# Mutating an antibody against a DUF4167 protein

The starting design is an antibody Fv that sits against a largely helical surface of its target, a DUF4167 domain-containing protein from Archangiaceae. All structures and binding outcomes here are predictions, with no measurements behind them.

Target: MTSAPQDTPQQPLTDEQKAEQYAQKIREHLEAARQLAADAGQLALHHGHAEATRRYVQLGKQLEFSEKIRGHAETADMRSYRHTEG

Starting design: VH: QVQLQQSGPRLVRPSQTLSLTCAISGDSVSRRGTAWSWIRQSPSRGLEWLGRTNYGFRWLNDYAVSVKSRITVNPDTSRNQFTLQLNSVTPEDTALYYCARSGGGSAFFEWNVLAYWGQGTLVTVSS VL: QSALTQPASVSGSPGQSITISCTGTSSDDVFEIGVNWYQQHPDKAPKVLLYEVSKRASGVSSRFSGSKSGNTASLTISGLQAEDQADYHCSSVLDGGQIVFGGGTKLTVL

The predicted pose of the binder on its target:
Amino acid sequence: MTSAPQDTPQQPLTDEQKAEQYAQKIREHLEAARQLAADAGQLALHHGHAEATRRYVQLGKQLEFSEKIRGHAETADMRSYRHTEG
Amino acid sequence: QVQLQQSGPRLVRPSQTLSLTCAISGDSVSRRGTAWSWIRQSPSRGLEWLGRTNYGFRWLNDYAVSVKSRITVNPDTSRNQFTLQLNSVTPEDTALYYCARSGGGSAFFEWNVLAYWGQGTLVTVSS
Amino acid sequence: QSALTQPASVSGSPGQSITISCTGTSSDDVFEIGVNWYQQHPDKAPKVLLYEVSKRASGVSSRFSGSKSGNTASLTISGLQAEDQADYHCSSVLDGGQIVFGGGTKLTVL
């Protein structure tokens, strides 16, 4: 069973389109996790929970790095799909 | 494009309550990831952070120990502003008062980076 | 009341490099969030220059750089220019979410 980013697609997604969809979904989940880590860190800071705060700051930085890797992977993948066409 | 416009009286009598308002344009006081602070500056103490409010799953307030018993920072979402109330003032509370926003940028945990400041309000506490 | 110590003044000539220190007196510098630096010209609000020790705020010249060693952070201004004459404040976060500022450093460009 295939799904498309549009509401009512006329044809199945190509592999390139599906790869782009996966990359976009990963970006969305990483962005949500980054926001939650920031929220959790601020709450821990408010209560003076120093260790938890340090861990959430570290987690937030790791999530930022993960997004960079995801972006580089998407760019490389899309370049590969398009380079073989051209 | 984010702008903070301060208002409030410039002269307050000892023992009264100092009240200042910071109106926000180009942003929302309740936007997740932002924090809204009051800071004051005097020749004797330099820059002094007083307190902050921010919205997460609930409103959180943090206050400097030196004023914690006298201070309240309140958000007002309907007017998109936040206020400072400092009770029982003395001449030592004479200072240039600033409001400021932190957070809201692309980097995580910018909640301690005060990137947007109001114009400042010089408040004199005297008889 | 400040847990951060800065020199009261620093001076330099145009084109030189100068360094302003910010030293903590407590291990309560809670987090690797680090130190922020603000520039303040007369009669104006402070403007953020650096955050997280060495990251430059948008639009800030690469002449401004930051570092940290132990409990001392440093702001370095290279290629000193007349408009760099201002007050400079460091800032950090203590336990309980309290923001603290250093006493400030007046930079004079000779």

Numbering is sequential along each chain, and antibody residues are marked heavy or light. Heavy R32 forms a salt bridge with target D39, while heavy F57, L60, N61 and D62 gather around target L43 and H46. Heavy F108, F109 and W111 cover target residues including A38, Q42, L45 and V57. The light chain meets target L45, A50, R54 and V57.

Each trial mutates the incumbent, the best design so far, and is compared with it. Mutations carry forward only when they produce a new incumbent.

## Trial 1: heavy L to D at position 60, light F to L at position 31

Heavy L60 rests against target L43 and H46, and light F31 against target R54. True or false: these mutations change binding very little.

False; predicted binding deteriorates. The variant has no reliable placement on the target. Both mutations remove hydrophobic surface, so either could be responsible.

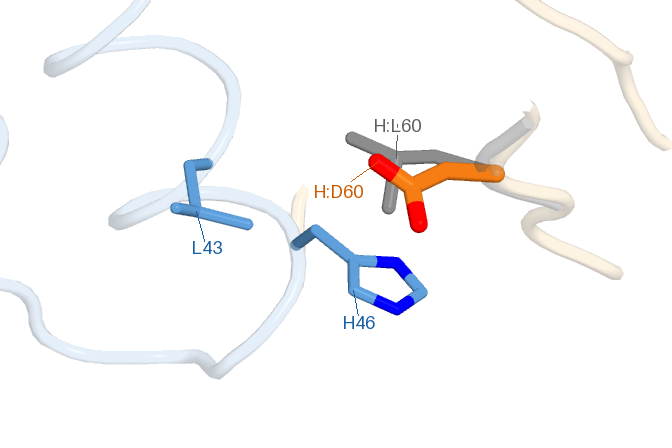
Heavy L to D at position 60, overlaid on the earlier pose, with the old side chain gray, the new one orange and target L43 and H46 blue. Only one of the repeated predictions is pictured each time, with dashes for its possible hydrogen bonds; only those that persist from model to model count as bonds in the text.

## Trial 2: heavy G to I at position 56

Heavy G56 makes no consistent contact with the target. What is isoleucine likely to do to binding?

Likely enhance it, and this variant becomes the incumbent. Heavy I56 lies against target D39 and L43, probably filling space that glycine leaves empty.

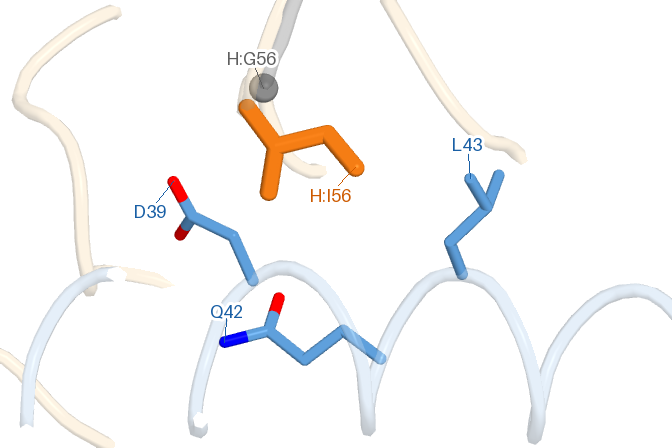
Heavy G to I at position 56, with target D39, Q42 and L43.

## Trial 3: heavy L to E at position 60

Heavy L60 still contacts target L43 and H46. Would glutamate hurt the antibody's grip?

Yes, predicted binding weakens greatly, and no dependable pose emerges. Both variants with an acid here fare worse, suggesting that the patch beside target L43 needs a nonpolar partner.

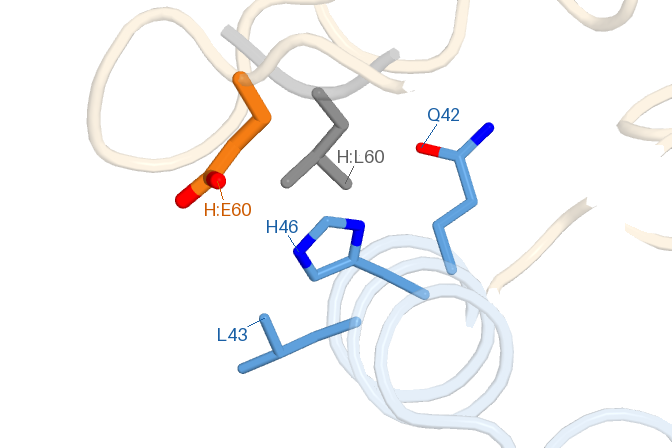
Heavy L to E at position 60, with target Q42, L43 and H46.

## Trial 4: heavy A to S at position 107

Heavy A107 only grazes target R34. True or false: serine changes binding very little.

True, as modelled. Heavy S107 brushes target E64 instead. Neither small side chain seems engaged enough to matter.

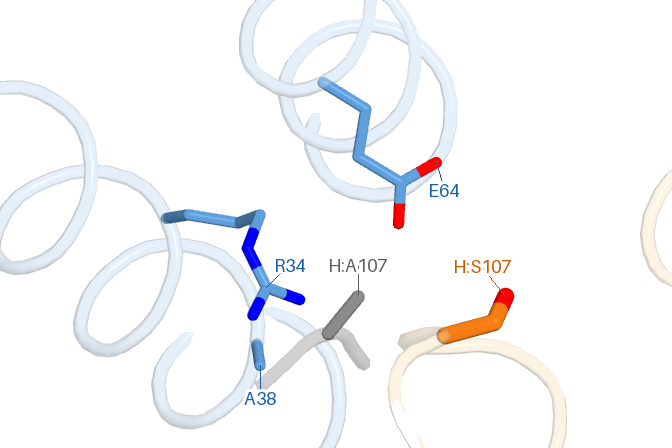
Heavy A to S at position 107, with target R34, A38 and E64.

## Trial 5: heavy R to G at position 32, heavy R to T at position 58

Heavy R32 touches target Q35 and pairs with D39; heavy R58 skims target L43, H46 and H47. What are these mutations likely to do to binding?

Likely diminish it sharply. No convincing pose is found. Losing the salt bridge is a plausible cause, but this trial cannot separate the mutations.

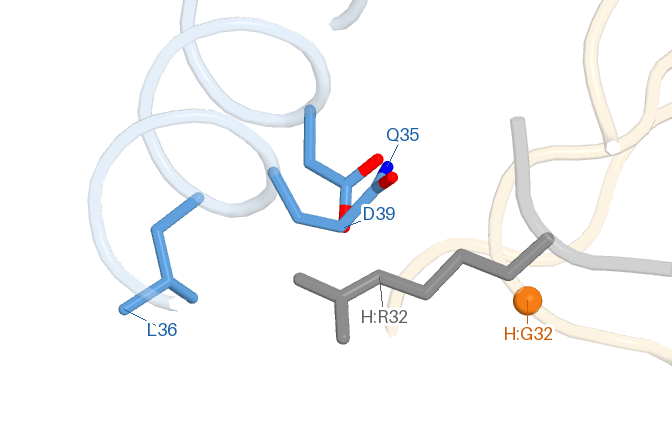
Heavy R to G at position 32, with target Q35, L36 and D39.

## Trial 6: heavy R to G at position 32

Now only heavy R32, the partner of target Q35 and D39, is replaced. Would glycine loosen the antibody's hold?

Yes, it is predicted to weaken binding. Heavy G32 has no lasting contact, and light I33 leaves target V57. The arginine appears valuable in itself, while the steeper fall in trial 5 suggests an added cost from mutating heavy R58.

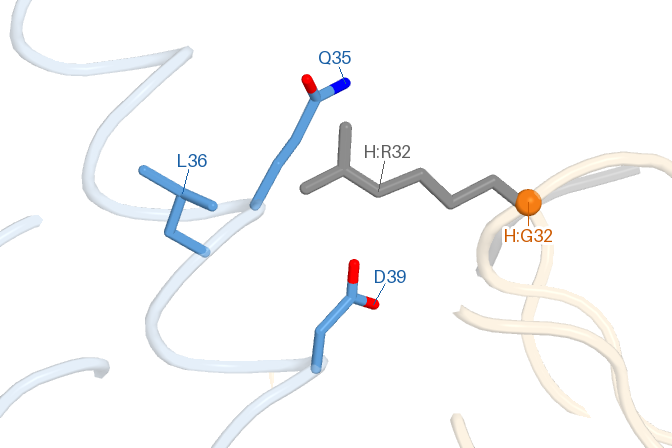
Heavy R to G at position 32, with target Q35, L36 and D39.

## Trial 7: heavy F to Y at position 57

Heavy F57 leans on target L43. True or false: tyrosine makes little difference to binding.

True, by prediction. Heavy Y57 keeps that contact, and heavy W111 reaches target V57. The shared aromatic ring probably does the work.

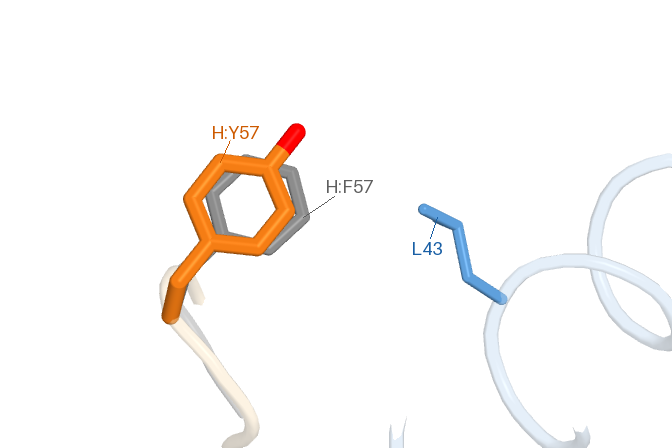
Heavy F to Y at position 57, with target L43.

## Trial 8: heavy W to R at position 111

Heavy W111 sits against target L45. What is arginine likely to do to binding?

Likely strengthen it, giving a new incumbent. Heavy R111 contacts target A38 and forms a salt bridge with D39. Heavy R32 and S106 gain hydrogen bonds to target Q35 and E31 respectively, and heavy F108 takes over target L45. Together these apparently outweigh contacts lost by heavy N54, heavy I56 and light I33.

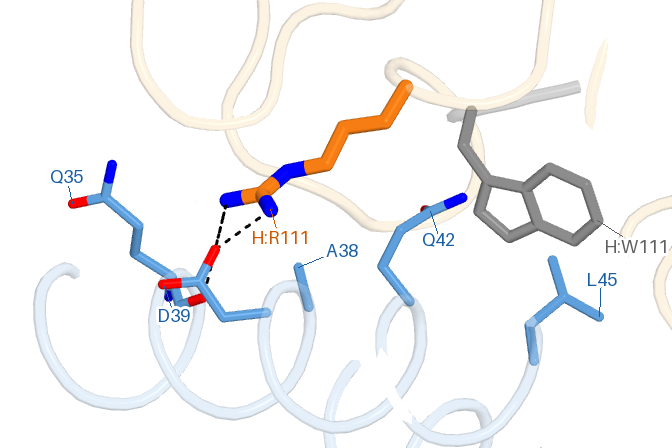
Heavy W to R at position 111, with target A38, D39 and L45 among the residues drawn.

## Trial 9: heavy S to E at position 106

Heavy S106 hydrogen-bonds to target E31 and touches Q35. Would glutamate hurt the grip?

No, binding is expected to hold steady. Heavy E106 retains only target Q35, while heavy R111 adds packing against target D39. The hydrogen bond looks dispensable.

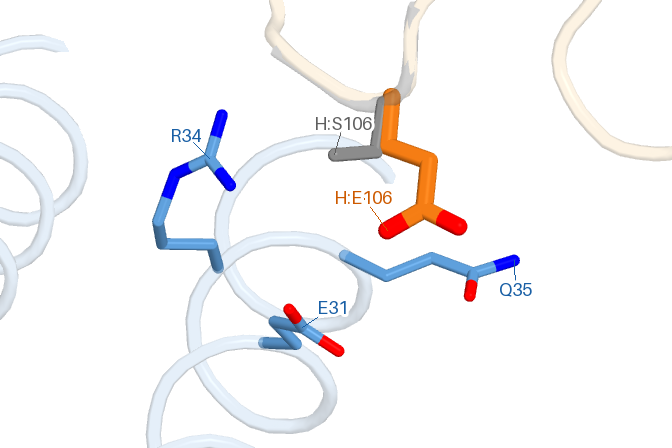
Heavy S to E at position 106, with target E31, R34 and Q35.

## Trial 10: heavy N to E at position 54

Heavy N54 just reaches target Q42. True or false: glutamate leaves binding much the same.

False; computed binding worsens. Heavy E54 hydrogen-bonds to target Q42, which heavy R111 now also touches. However, heavy R32 loses its bond to target Q35, and heavy F108 leaves target L45. The new bond may not repay those losses and the cost of moving a charge out of water.

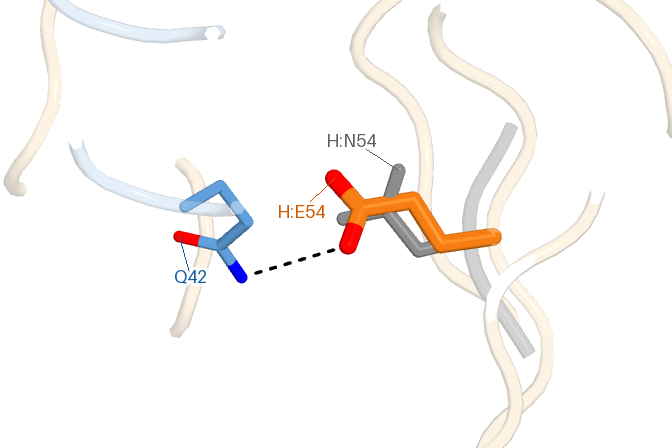
Heavy N to E at position 54, with target Q42.

## Trial 11: heavy R to Y at position 52, light E to D at position 32

Heavy R52 grazes target Q42 and L45; light E32 lies along target R54 in a salt bridge. What is this pair likely to do to binding?

Likely nothing. Heavy Y52 remains marginal, and the shorter light D32 touches target R54 without the bridge. Light I33 gains target T53, possibly compensating.

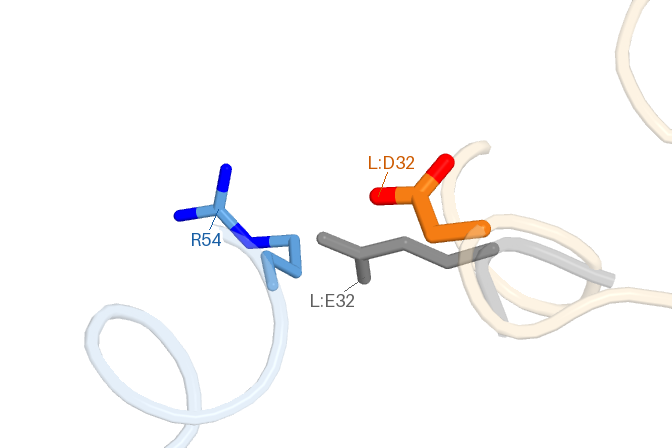
Light E to D at position 32, with target R54.

## Trial 12: light I to F at position 33

Light I33 makes glancing contact with target L45 and T53. Would phenylalanine weaken the hold?

No, predicted binding improves, and this becomes the incumbent. Light F33 settles against target L45, T53 and R54, its larger ring probably closing a gap. Heavy F108 and light D95 add contacts, although light E32 loses packing against target R54.

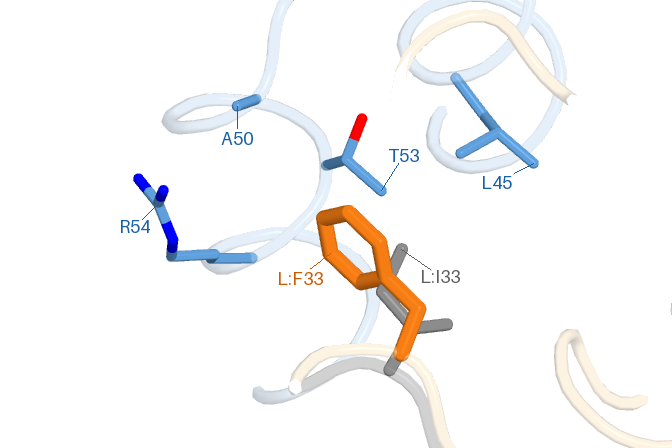
Light I to F at position 33, with target L45, A50, T53 and R54.

## Trial 13: light G to R at position 96

Light G96 shares a backbone hydrogen bond with target L45. True or false: arginine hardly alters binding.

True, as computed. Light R96 keeps that bond, touches target H47 and bonds to its backbone. Light F33 gains target V57, while light D95 loses target A50. The contacts do not explain the absence of a gain.

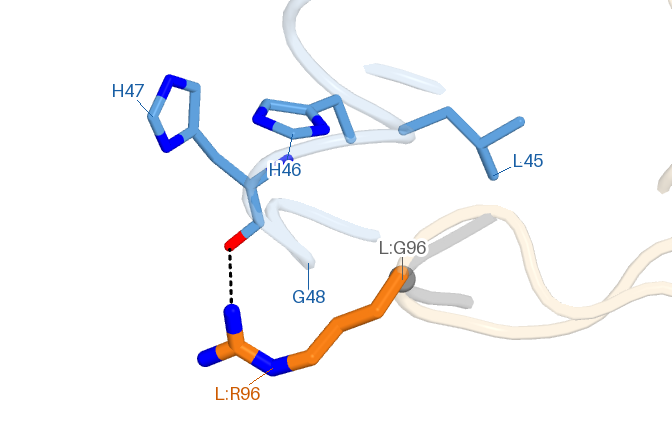
Light G to R at position 96, with target L45, H46, H47 and G48.

## Trial 14: light G to F at position 97

Light G97 also bonds backbone to backbone with target L45. What is phenylalanine likely to do to binding?

Likely reduce it. Light F97 keeps the bond and adds packing on target L45, but contacts shift elsewhere. Alongside some gains, heavy L60 loses target H46 and heavy N112 its bond to target Q42. The ring may crowd its neighbours.

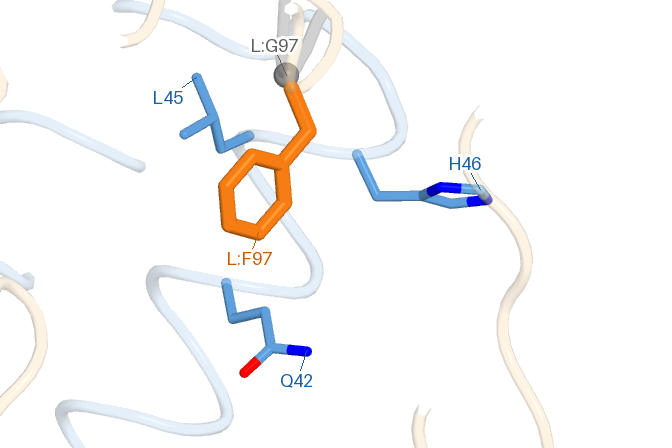
Light G to F at position 97, with target Q42, L45 and H46.

## Trial 15: heavy S to Q at position 106

In this incumbent, heavy S106 hydrogen-bonds to target R34. Would glutamine hurt the grip?

No, modelled binding stays level. Heavy Q106 rests on target Q35 instead, again suggesting that no particular hydrogen bond is essential here.

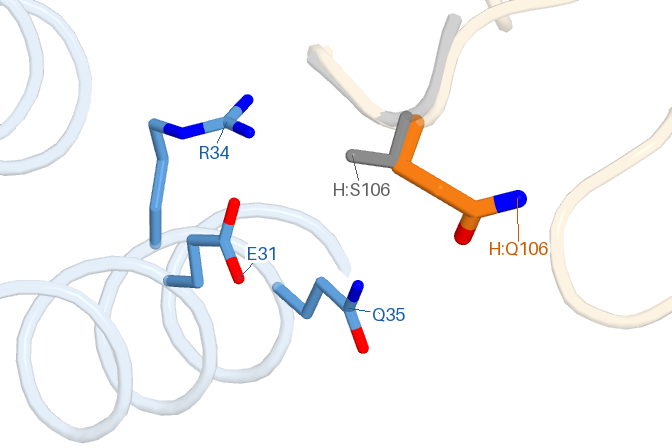
Heavy S to Q at position 106, with target E31, R34 and Q35.

## Trial 16: heavy R to K at position 52, heavy S to K at position 106

Heavy R52 brushes target Q42 and L45, and heavy S106 bonds to target R34. True or false: two lysines change binding very little.

True, in the prediction. Heavy K52 skims target Q42; heavy K106 touches target Q35 and forms a salt bridge with E31. Light D95 loses target G48. Heavy position 106 tolerates either charge, perhaps because water screens it.

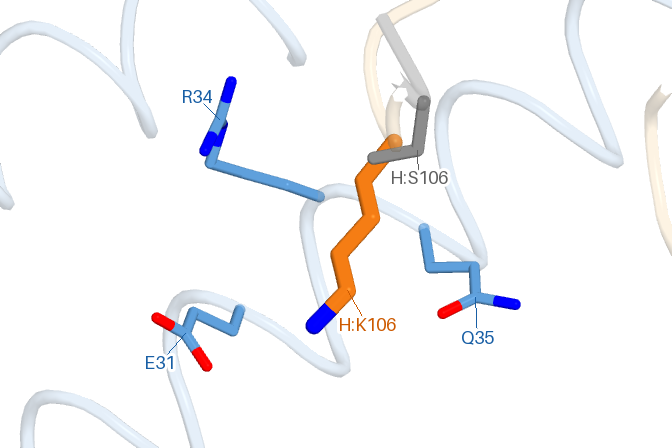
Heavy S to K at position 106, with target E31, R34 and Q35.

## Trial 17: heavy N to Y at position 54, heavy A to S at position 107

Heavy N54 scarcely meets target Q42, and heavy A107 grazes target R34, A38 and E64. What are these mutations likely to do to binding?

Likely enhance it, and both enter the incumbent. Heavy Y54 lies against target Q42, while heavy S107 only brushes target A38. Heavy I56 regains target L43, and the heavy N61 backbone bonds to target H46. Serine alone is neutral on an earlier incumbent in trial 4, so tyrosine's broad, uncharged ring is the likelier cause.

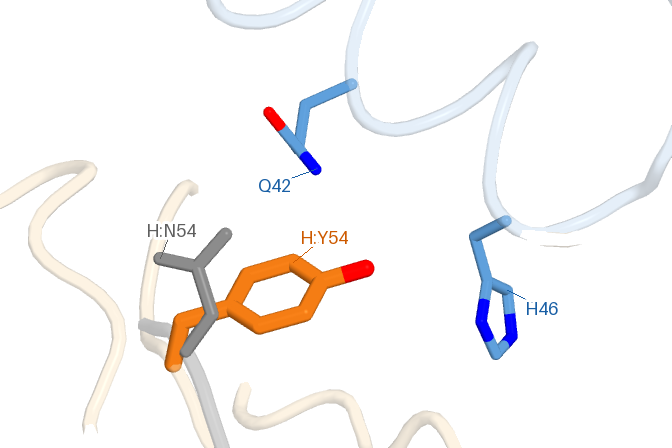
Heavy N to Y at position 54, with target Q42 and H46.

## Trial 18: heavy S to G at position 102

Heavy S102 has no persistent target contact. Would glycine loosen the hold?

No, binding is expected to stay about the same. Heavy G102 is equally disengaged, which probably explains the result. Heavy R111 gains packing on target D39 as heavy S106 loses it on target R34.

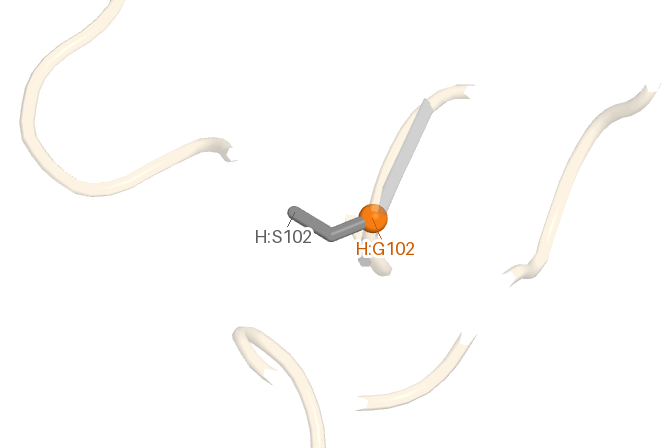
Heavy S to G at position 102, with no target residue near enough to draw.

## What this target wants from a binder

The trial 17 variant ranks best overall, with far better predicted binding than the start and a confidently modelled interface. Its mutations give heavy Y54, I56, S107 and R111, and light F33.

Final design: VH: QVQLQQSGPRLVRPSQTLSLTCAISGDSVSRRGTAWSWIRQSPSRGLEWLGRTYYIFRWLNDYAVSVKSRITVNPDTSRNQFTLQLNSVTPEDTALYYCARSGGGSSFFERNVLAYWGQGTLVTVSS VL: QSALTQPASVSGSPGQSITISCTGTSSDDVFEFGVNWYQQHPDKAPKVLLYEVSKRASGVSSRFSGSKSGNTASLTISGLQAEDQADYHCSSVLDGGQIVFGGGTKLTVL

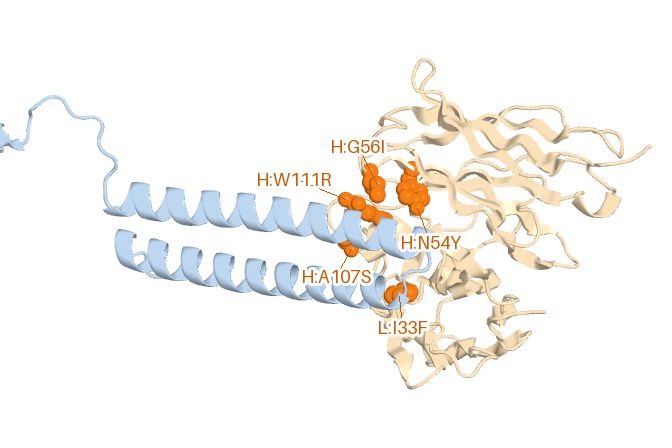
The final complex, with the target pale blue, the antibody pale orange and side chains that differ from the start as orange spheres.

The predictions favor arginines at heavy positions 32 and 111, both paired with target D39. Around target L43 and H46, they favor nonpolar heavy I56 and L60, with either aromatic tried at heavy position 57. Target Q42 appears to suit tyrosine at heavy position 54. The patch formed by target L45, T53 and V57 takes the rings of light F33 and heavy F108.

They disfavor acids at heavy positions 54 and 60, removal of the heavy R32 side chain, and a bulky ring in place of light G97. Heavy positions 52, 102, 106 and 107 and light positions 32 and 96 tolerate the mutations tried. An extra hydrogen bond or salt bridge does not by itself ensure better predicted binding, so weigh each new contact against those it displaces.